Q: The target is an acyltransferase from Campylobacterales, possibly one domain of it, and the binder is a nanobody. Both are numbered sequentially along the chains shown.
Target sequence: GYIIVKKRTYINNNFALTALRHKITIGENCFIGVNFQALNADFHGIRIKERSNYDAIKSTDIDIGDDCFIGNNVIILKGVKLGRGCVVAAGSVVTQSFEADSLIAGNPARLVRRIEQ
Starting nanobody: QVQLVESGGGLVQAGGSLRLSCAASRRIFRFMDLAWFRQAPGKEREFVAKIDLVSESLTYGDSVKGRFTISRDNAEYLVYLQMDSLKPEDTAVYYCAADFAGSGGLGPSDFEYWGQGTQVTVSS

A model of the two together, with the target as the first chain:
Amino acid sequence: GYIIVKKRTYINNNFALTALRHKITIGENCFIGVNFQALNADFHGIRIKERSNYDAIKSTDIDIGDDCFIGNNVIILKGVKLGRGCVVAAGSVVTQSFEADSLIAGNPARLVRRIEQ
Amino acid sequence: QVQLVESGGGLVQAGGSLRLSCAASRRIFRFMDLAWFRQAPGKEREFVAKIDLVSESLTYGDSVKGRFTISRDNAEYLVYLQMDSLKPEDTAVYYCAADFAGSGGLGPSDFEYWGQGTQVTVSS
Repeated sequence: GYIIVKKRTYINNNFALTALRHKITIGENCFIGVNFQALNADFHGIRIKERSNYDAIKSTDIDIGDDCFIGNNVIILKGVKLGRGCVVAAGSVVTQSFEADSLIAGNPARLVRRIEQ
Repeated sequence: QVQLVESGGGLVQAGGSLRLSCAASRRIFRFMDLAWFRQAPGKEREFVAKIDLVSESLTYGDSVKGRFTISRDNAEYLVYLQMDSLKPEDTAVYYCAADFAGSGGLGPSDFEYWGQGTQVTVSS
């Protein structure tokens, strides 16, 4: 897999971006706090017979849109697409996609409200 | 780069009122929890008030509850601390502070950004 981080995006210390077969894309002008993790795969199978089989690992793109603000200690999981201008509260675990201009929070993260830009 | 700037401090008589302002960068104002702290000489920084971004709830320290009000002006990116019924014990340097939304902390060590402070002196 491969990782694309577009221009003017800032990612603070101790981040981990792990891409298997598919990609992780982070848009322009994002601001991302410390200890950020983005994992586009589960990195082992769920079934016992699949746990040592690298090809059984499920992987799906992660896409973070332009102008997103992501707090400290956030985890983004496989298949997540965040629209432009989203805000992710600190400590959130994002397992589903959200439209542009969404404030999201929690584990699992849910829509808190839409943001006026 | 300047993230938070306090103003509005000064000398006021006991029983009086004063309003402090904190100018925040757009990014901090819109996307972070915003708070006021204070520090009297020889004491630790004390929590005064906070606006939580996620819940929009307001939290006050016990010593100021009912007398102080935190608020904001979204058009100007300003955070206010309205201080009424002032006492000499309110004499302190007041600081504006910000932390990433949803962190939940109320201690000084929980806040990422700090202003330079503005002096409030309440005379008897």
All structures and binding outcomes discussed here are computed by models, not measured in an experiment.
Trial 1 is Phe29Ser, in the nanobody's CDR1. Where does the Phe29Ser variant land relative to the running best, which for now is the starting design?

A: Far below it, by prediction, so the swap is dropped. Phe29 makes no steady contact with the target, so the contacts don't explain the drop. One inference is that this large aromatic side chain helps hold CDR1 in shape, which a small polar serine cannot do. With serine, the model settles on no trustworthy pose.

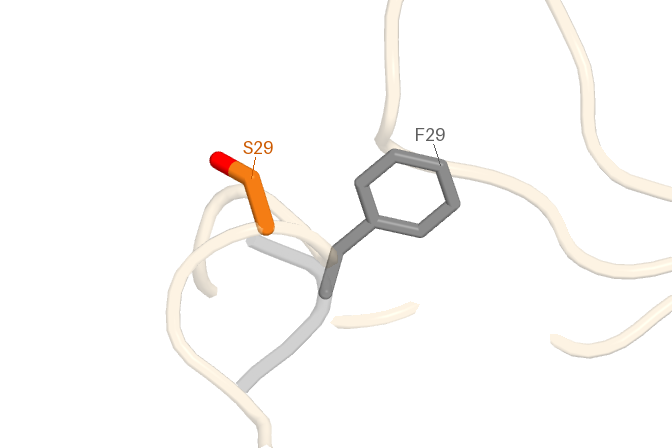
Close-up of Phe29Ser, laid onto the earlier design's pose, with the old side chain in gray and the new one in orange; no target residue, which would be blue, is close enough to be drawn. Throughout, dashed lines are the polar contacts of just the one model drawn; a bond that most other predictions lack is treated as absent in the text.

Q: Trial 2 is Met32Gln, also in CDR1. Compare the Met32Gln variant with the running best: which is predicted to bind the target more tightly?

A: The running best, by a wide margin, and it stays unchanged. Met32 rests against the target's Phe69, one greasy side chain against another. Glutamine is similar in length but polar, and probably a poor partner for that aromatic ring. The variant yields no reliable pose, so its own contacts can't be read.

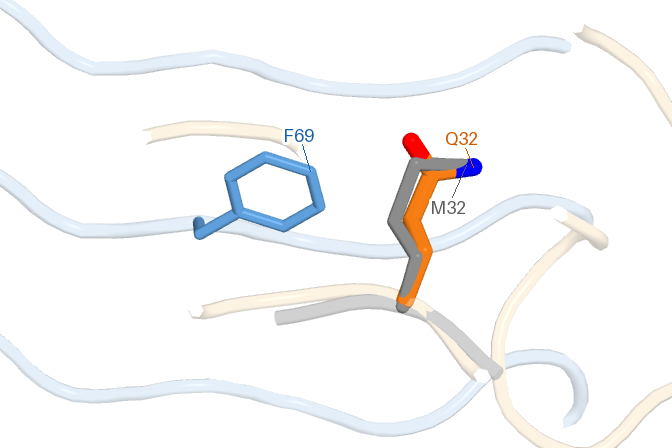
Close-up of Met32Gln, laid onto the earlier design's pose, with the target's Phe69.

Q: Trial 3 is Arg30Asn + Ala101Trp, one swap in CDR1 and one in CDR3. What would you expect if both were applied to the binder and then tested against the target?

A: Expect much weaker binding; the pair is set aside. In the running best, the Arg30 side chain hydrogen-bonds to the backbone of the target's Glu116 and lies against Glu116 and Gln117, while Ala101 pairs backbone to backbone with the target's Ala90. The model gives no dependable pose for the double variant. Asparagine is shorter and uncharged, and tryptophan is far bulkier than alanine, but the trial can't say which swap does the harm.

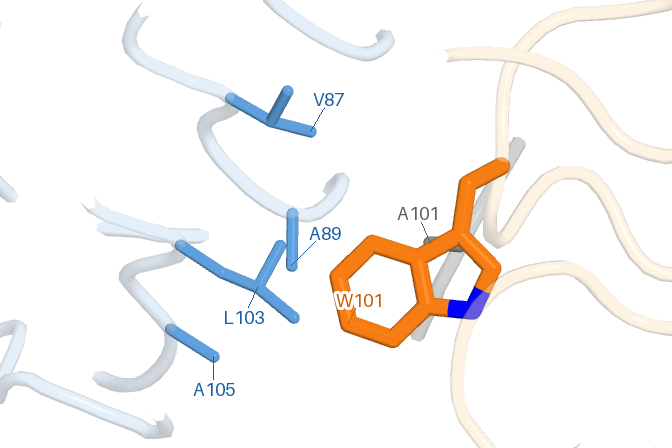
Close-up of Ala101Trp, with the target's Val87, Ala89, Leu103 and Ala105.

Q: Trial 4 is Leu53Tyr, in CDR2. Should Leu53Tyr be considered a gain-of-binding variant?

A: Yes, the prediction is a large gain, and Tyr53 joins the running best. Before the swap, residue 53 offers only a backbone hydrogen bond to the target's Arg113. Tyrosine keeps that bond and adds side-chain contact with the target's Leu103, so the larger aromatic surface is a likely reason for the gain. CDR1 shifts too: Ile28 now touches the target's Phe31 and Phe69, and Arg27 trades its contact with Phe69 for a hydrogen bond to Gln117.

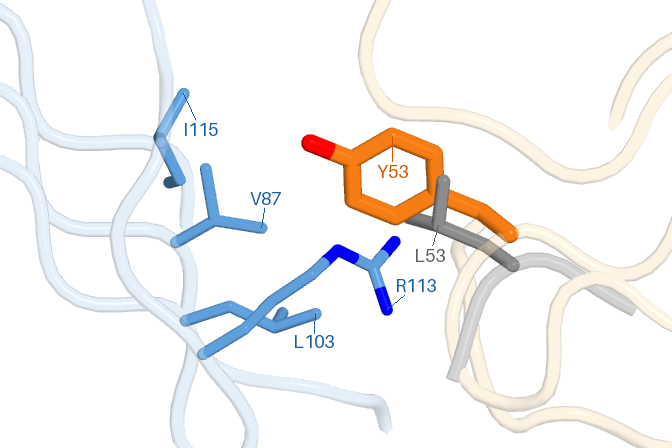
Close-up of Leu53Tyr, with the target's Val87, Leu103, Arg113 and Ile115.

Q: Trial 5 is Leu34Val + Ala101Pro, in CDR1 and CDR3. Where does this variant land relative to the running best?

A: Above it, by a plain predicted margin, so both swaps are carried forward. Residue 34 has no steady target contact before or after. Pro101 keeps the backbone pairing with the target's Ala90 and adds contact with Phe69, a nonpolar match that may help. Elsewhere, the binder's Phe31 gains the target's Ile115, Arg26 gains the target's Phe31, and Arg27 loses its bond to Gln117. Since the swaps came together, neither can claim the credit.

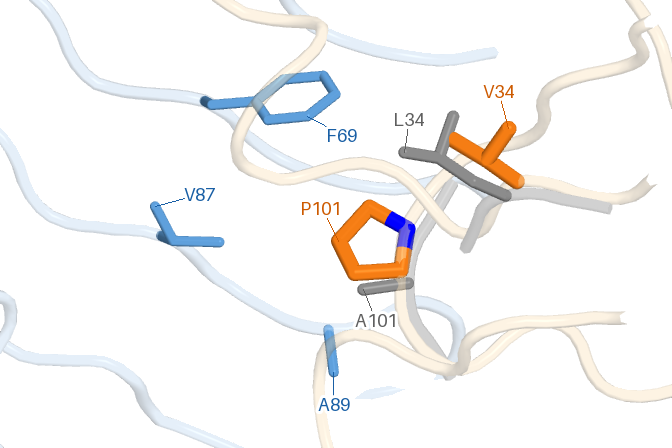
Close-up of Ala101Pro and Leu34Val, with the target's Phe69, Val87 and Ala89.

Q: Trial 6 is Pro101Leu, at the CDR3 position just changed. Compare it with the running best: which is predicted to bind more tightly?

A: The running best, so Pro101 stays. Leucine keeps the backbone pairing with Ala90, but its side chain touches the target's Val87 and Ala89 instead of Phe69. Two CDR1 contacts also go: the binder's Phe31 with Ile115, and Met32 with Phe69. Leucine is just as greasy as proline, so the lost contact around Phe69 is the likelier reason.

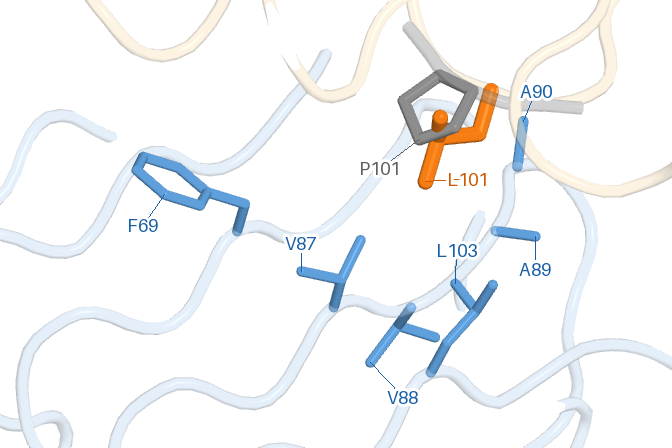
Close-up of Pro101Leu, with the target's Phe69, Val87, Val88, Ala89, Ala90 and Leu103.

Q: Trial 7 is Phe31Ile, in the binder's CDR1. What would you expect if it were applied and then tested against the target?

A: Expect far weaker binding, so the phenylalanine stays. It lies among the target's Phe69, Val87 and Ile115. Isoleucine still reaches Phe69 and Val87 but not Ile115, and the contacts of Arg26 with the target's Phe31 and of Met32 with Phe69 disappear as well. Isoleucine is greasy too, so what is missing is probably the size and flat aromatic face of the ring.

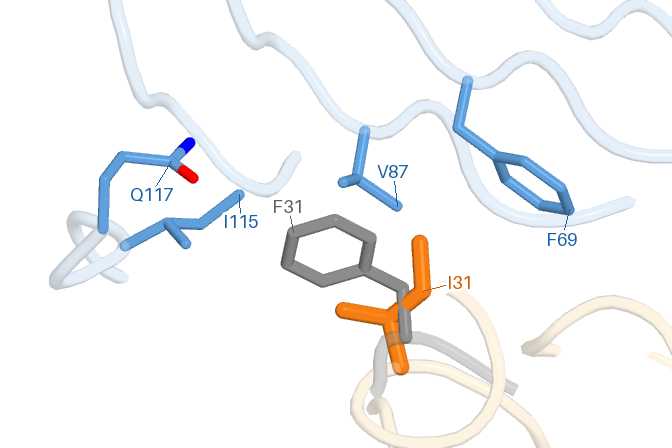
Close-up of the binder's Phe31Ile, with the target's Phe69, Val87, Ile115 and Gln117.

Q: Trial 8 is Arg30Lys, in CDR1. Should Arg30Lys be considered a gain-of-binding variant?

A: No, predicted binding is about the same, and the running best keeps arginine. The arginine side chain hydrogen-bonds to the backbone of the target's Glu116; lysine's does so to the backbone of the next residue, Gln117. Both side chains are long and positively charged, which probably explains why one can stand in for the other. Phe100 also picks up contact with the target's Ile70, with no clear benefit.

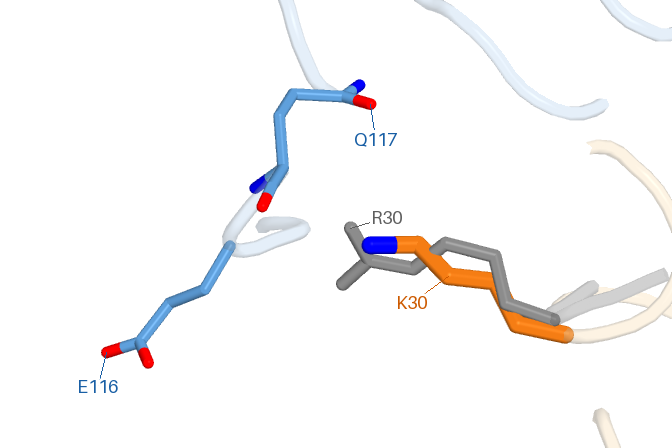
Close-up of Arg30Lys, with the target's Glu116 and Gln117.

Q: Trial 9 is Glu112Gln, late in CDR3. Where does the Glu112Gln variant land relative to the running best?

A: On par, according to the model, so the swap is not adopted. Glu112 only grazes the target's Asn12 and Asn72, and glutamine does the same. Losing the negative charge seems to cost little here, presumably because neither neighbor is charged. Two contacts appear elsewhere, a hydrogen bond from Gln1 to Tyr10 and Phe100 against Ile70, without changing the outcome.

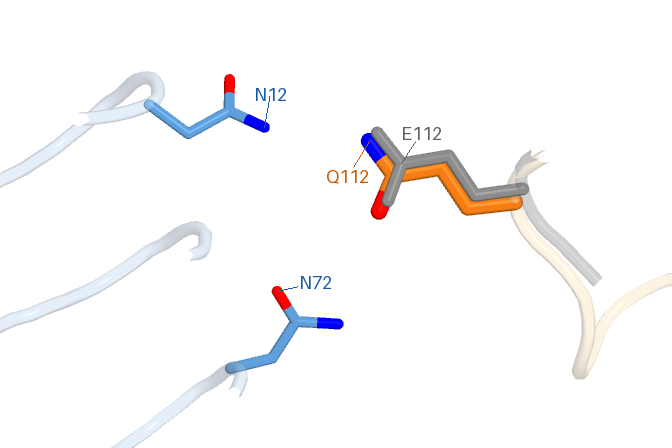
Close-up of Glu112Gln, with the target's Asn12 and Asn72.

Q: Trial 10 is Phe100Thr, in CDR3. Compare the Phe100Thr variant with the running best: which is predicted to bind the target more tightly?

A: The variant, by a large margin, and Thr100 enters the running best. Phe100 sits against the target's Phe31, Gly33, Phe69, Gly71 and Asn72. Threonine gives up Phe31 and Gly33, but its side chain hydrogen-bonds to both the backbone and the side chain of Asn72. A small polar residue probably suits this asparagine better than a greasy ring does. Nearby, Asp99 also gains a hydrogen bond to Asn72, and Tyr113 now touches the target's Phe31.

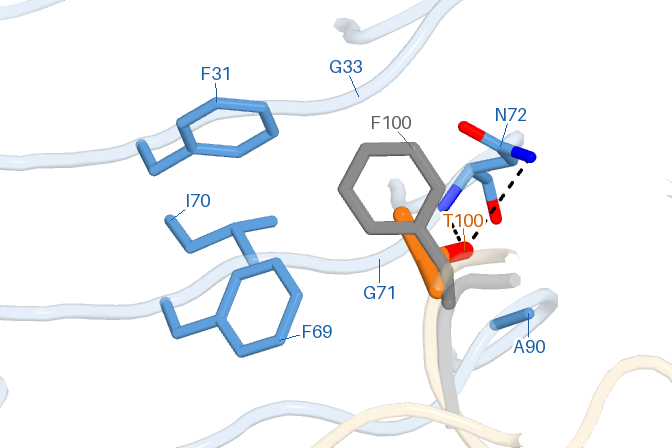
Close-up of Phe100Thr, with the target's Phe31, Gly33, Phe69, Ile70, Gly71, Asn72 and Ala90.

Q: Trial 11 is Tyr53Gln, back in CDR2. What would you expect if it were applied and then tested against the target?

A: Expect weaker binding, so tyrosine stays. Glutamine keeps the backbone hydrogen bond to Arg113, which does not depend on the side chain, but loses contact with Leu103. A polar side chain is likely a poor match for that leucine. Tyr113 also loses its contact with the target's Phe31.

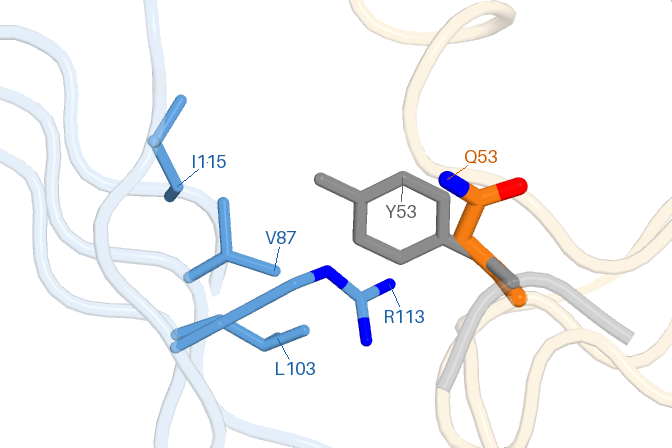
Close-up of Tyr53Gln, with the target's Val87, Leu103, Arg113 and Ile115.

Q: Trial 12 is Tyr53Phe, at the same position. Should Tyr53Phe be considered a gain-of-binding variant?

A: No, predicted binding is roughly unchanged, and the running best keeps tyrosine. Phenylalanine is tyrosine without the hydroxyl, and it makes the same contacts: its side chain against Leu103, its backbone to Arg113. The inference is that the ring matters here and the hydroxyl adds little.

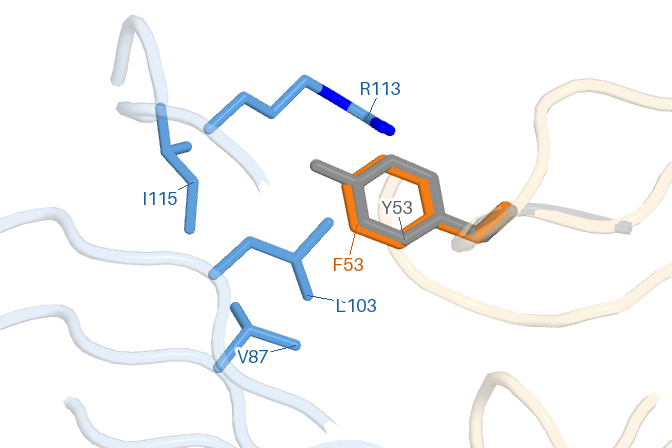
Close-up of Tyr53Phe, with the target's Val87, Leu103, Arg113 and Ile115.

Q: Trial 13 is Tyr53Trp + Val54Glu, two neighbors in CDR2. Where does this variant land relative to the running best?

A: Far below it in the predictions, and neither swap is kept. Both residues start with backbone hydrogen bonds to the target's Arg113, and Tyr53 also covers Leu103. The model can't place the double variant with any confidence. Tryptophan is larger than tyrosine, and glutamate puts a charge where valine was greasy; either could be at fault, and the trial doesn't separate them.

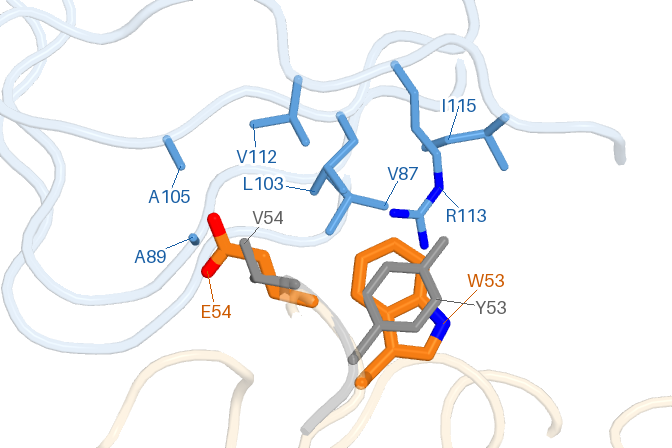
Close-up of Tyr53Trp and Val54Glu, with the target's Val87, Ala89, Leu103, Ala105, Val112, Arg113 and Ile115.

Q: Trial 14 is Ile28Arg, in CDR1. Compare it with the running best: which is predicted to bind the target more tightly?

A: The running best does, so Ile28 remains. Isoleucine touches the target's Phe31 and Phe69, and arginine still touches both. The one recorded loss is Arg26's contact with the target's Phe31. A charged side chain is probably less at home than a greasy one between two phenylalanines.

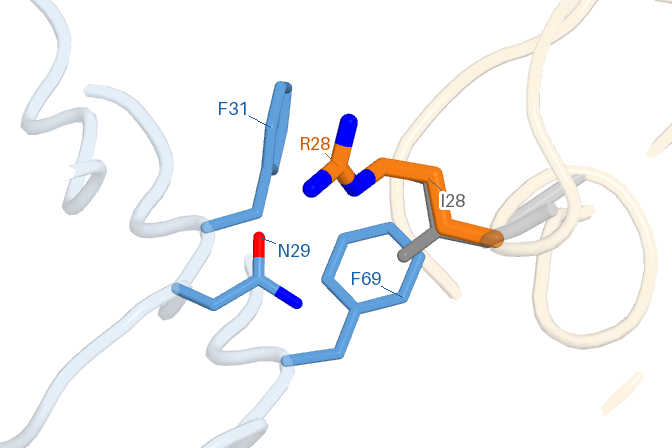
Close-up of Ile28Arg, with the target's Asn29, Phe31 and Phe69.

Q: Trial 15 is Tyr53Gly + Val54Trp, again in CDR2. What would you expect if both were applied and then tested against the target?

A: Expect much weaker binding; the running best is unchanged. Glycine has no side chain to cover Leu103, and tryptophan is much bulkier than valine. Either change might be to blame, but they came together, and the model offers no credible pose from which to judge.

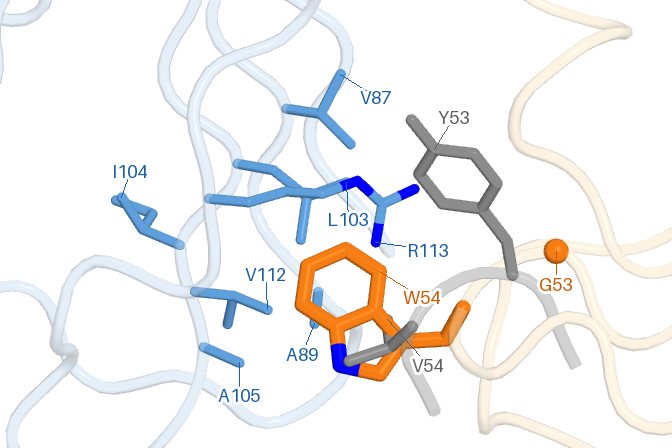
Close-up of Val54Trp and Tyr53Gly, with the target's Val87, Ala89, Leu103, Ile104, Ala105, Val112 and Arg113.

Q: Trial 16 is Met32Glu, in CDR1. Should Met32Glu be considered a gain-of-binding variant?

A: No, a large loss of binding is predicted, and methionine stays. Met32 lies against the target's Phe69, and a negatively charged glutamate is probably unwelcome beside that ring. As with glutamine here, the model finds no pose it can stand behind.

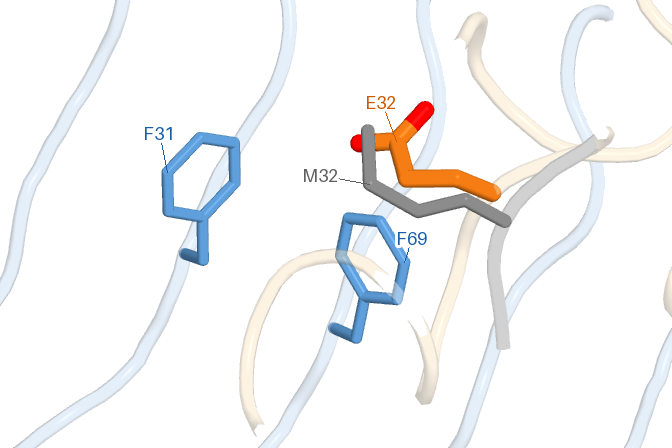
Close-up of Met32Glu, laid onto the earlier design's pose, with the target's Phe31 and Phe69.

Q: Trial 17 is Phe31Ile once more, now in a binder that carries Thr100. Where does it land relative to the running best?

A: Far below it again, by prediction, so the binder's Phe31 stays. Isoleucine again keeps Phe69 and Val87 but loses Ile115. This time Arg30's hydrogen bond to the backbone of Glu116 goes too, as do the contacts of Arg26 and Tyr113 with the target's Phe31. The earlier inference still fits: the pocket seems to need the larger aromatic ring.

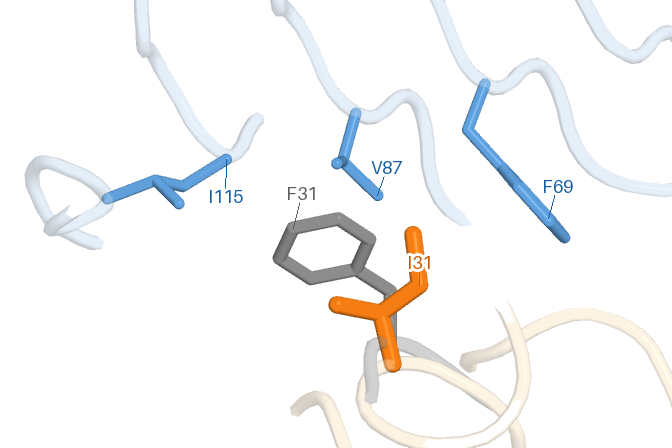
Close-up of the binder's Phe31Ile in the later design, with the target's Phe69, Val87 and Ile115.

Q: Trial 18 is Arg26Lys + Ser103Tyr, in CDR1 and CDR3. Compare this variant with the running best: which is predicted to bind the target more tightly?

A: The running best, so neither swap is adopted. Arg26 touches the target's Phe31, while Lys26 has no steady contact. Residue 103 only brushes the target's Ala90, as serine or as tyrosine. Tyr113 also loses the target's Phe31. Less cover over that phenylalanine may explain the drop, but the two swaps are not separated.

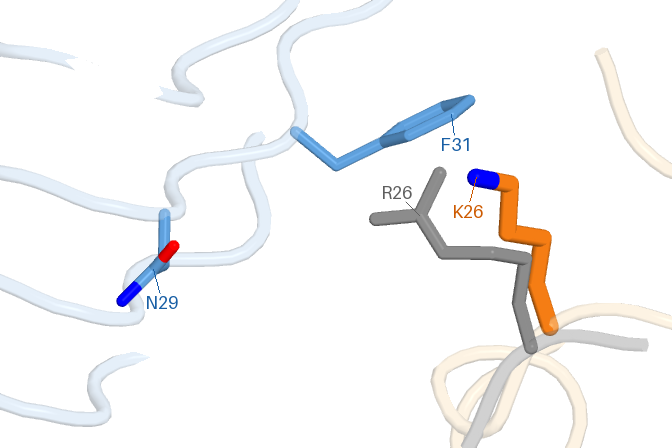
Close-up of Arg26Lys, with the target's Asn29 and Phe31.

Q: Which design is the overall best, and how does it differ from the start?

A: The best is the running best from trial 10, with Leu34Val, Leu53Tyr, Phe100Thr and Ala101Pro. It is predicted to bind far better than the starting design.
Final nanobody: QVQLVESGGGLVQAGGSLRLSCAASRRIFRFMDVAWFRQAPGKEREFVAKIDYVSESLTYGDSVKGRFTISRDNAEYLVYLQMDSLKPEDTAVYYCAADTPGSGGLGPSDFEYWGQGTQVTVSS

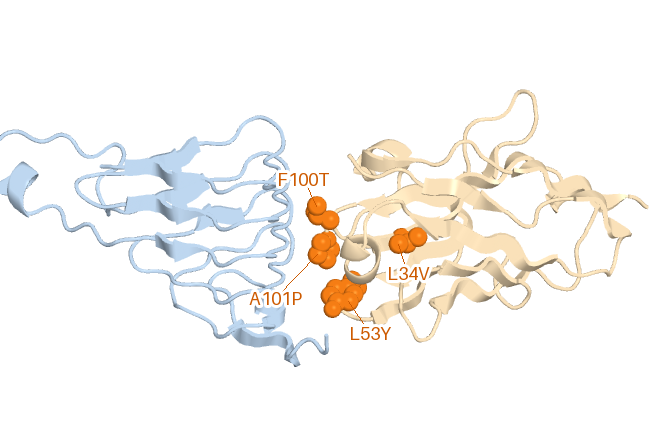
The whole final complex, with the target in pale blue, the binder in pale orange, and the side chains that differ from the start as orange spheres.

Q: What does this target want from a binder?

A: The predictions favor a greasy CDR1 against the target's Phe31, Phe69, Val87 and Ile115. Keep phenylalanine at 31, since isoleucine fails there twice; methionine at 32, where both glutamine and glutamate fail; and isoleucine at 28 rather than arginine. Keep Phe29 as well, although it doesn't touch the target. Position 30 wants a long, positive side chain, arginine or lysine.

In CDR2, position 53 favors tyrosine or phenylalanine over Leu103; leucine and glutamine do worse. Glycine and tryptophan there failed only alongside changes at Val54, so they remain uncertain, but leaving Val54 alone is the safer course.

In CDR3, position 100 favors a small polar threonine facing Asn72 over a large greasy ring. Position 101 favors proline over leucine, though proline's edge over alanine was never separated from Leu34Val. Position 112 tolerates glutamate or glutamine. Arg26 is probably worth keeping, though its only test was a paired one.

Above all, avoid putting polar or charged groups against Phe69, or trimming the ring at the binder's position 31.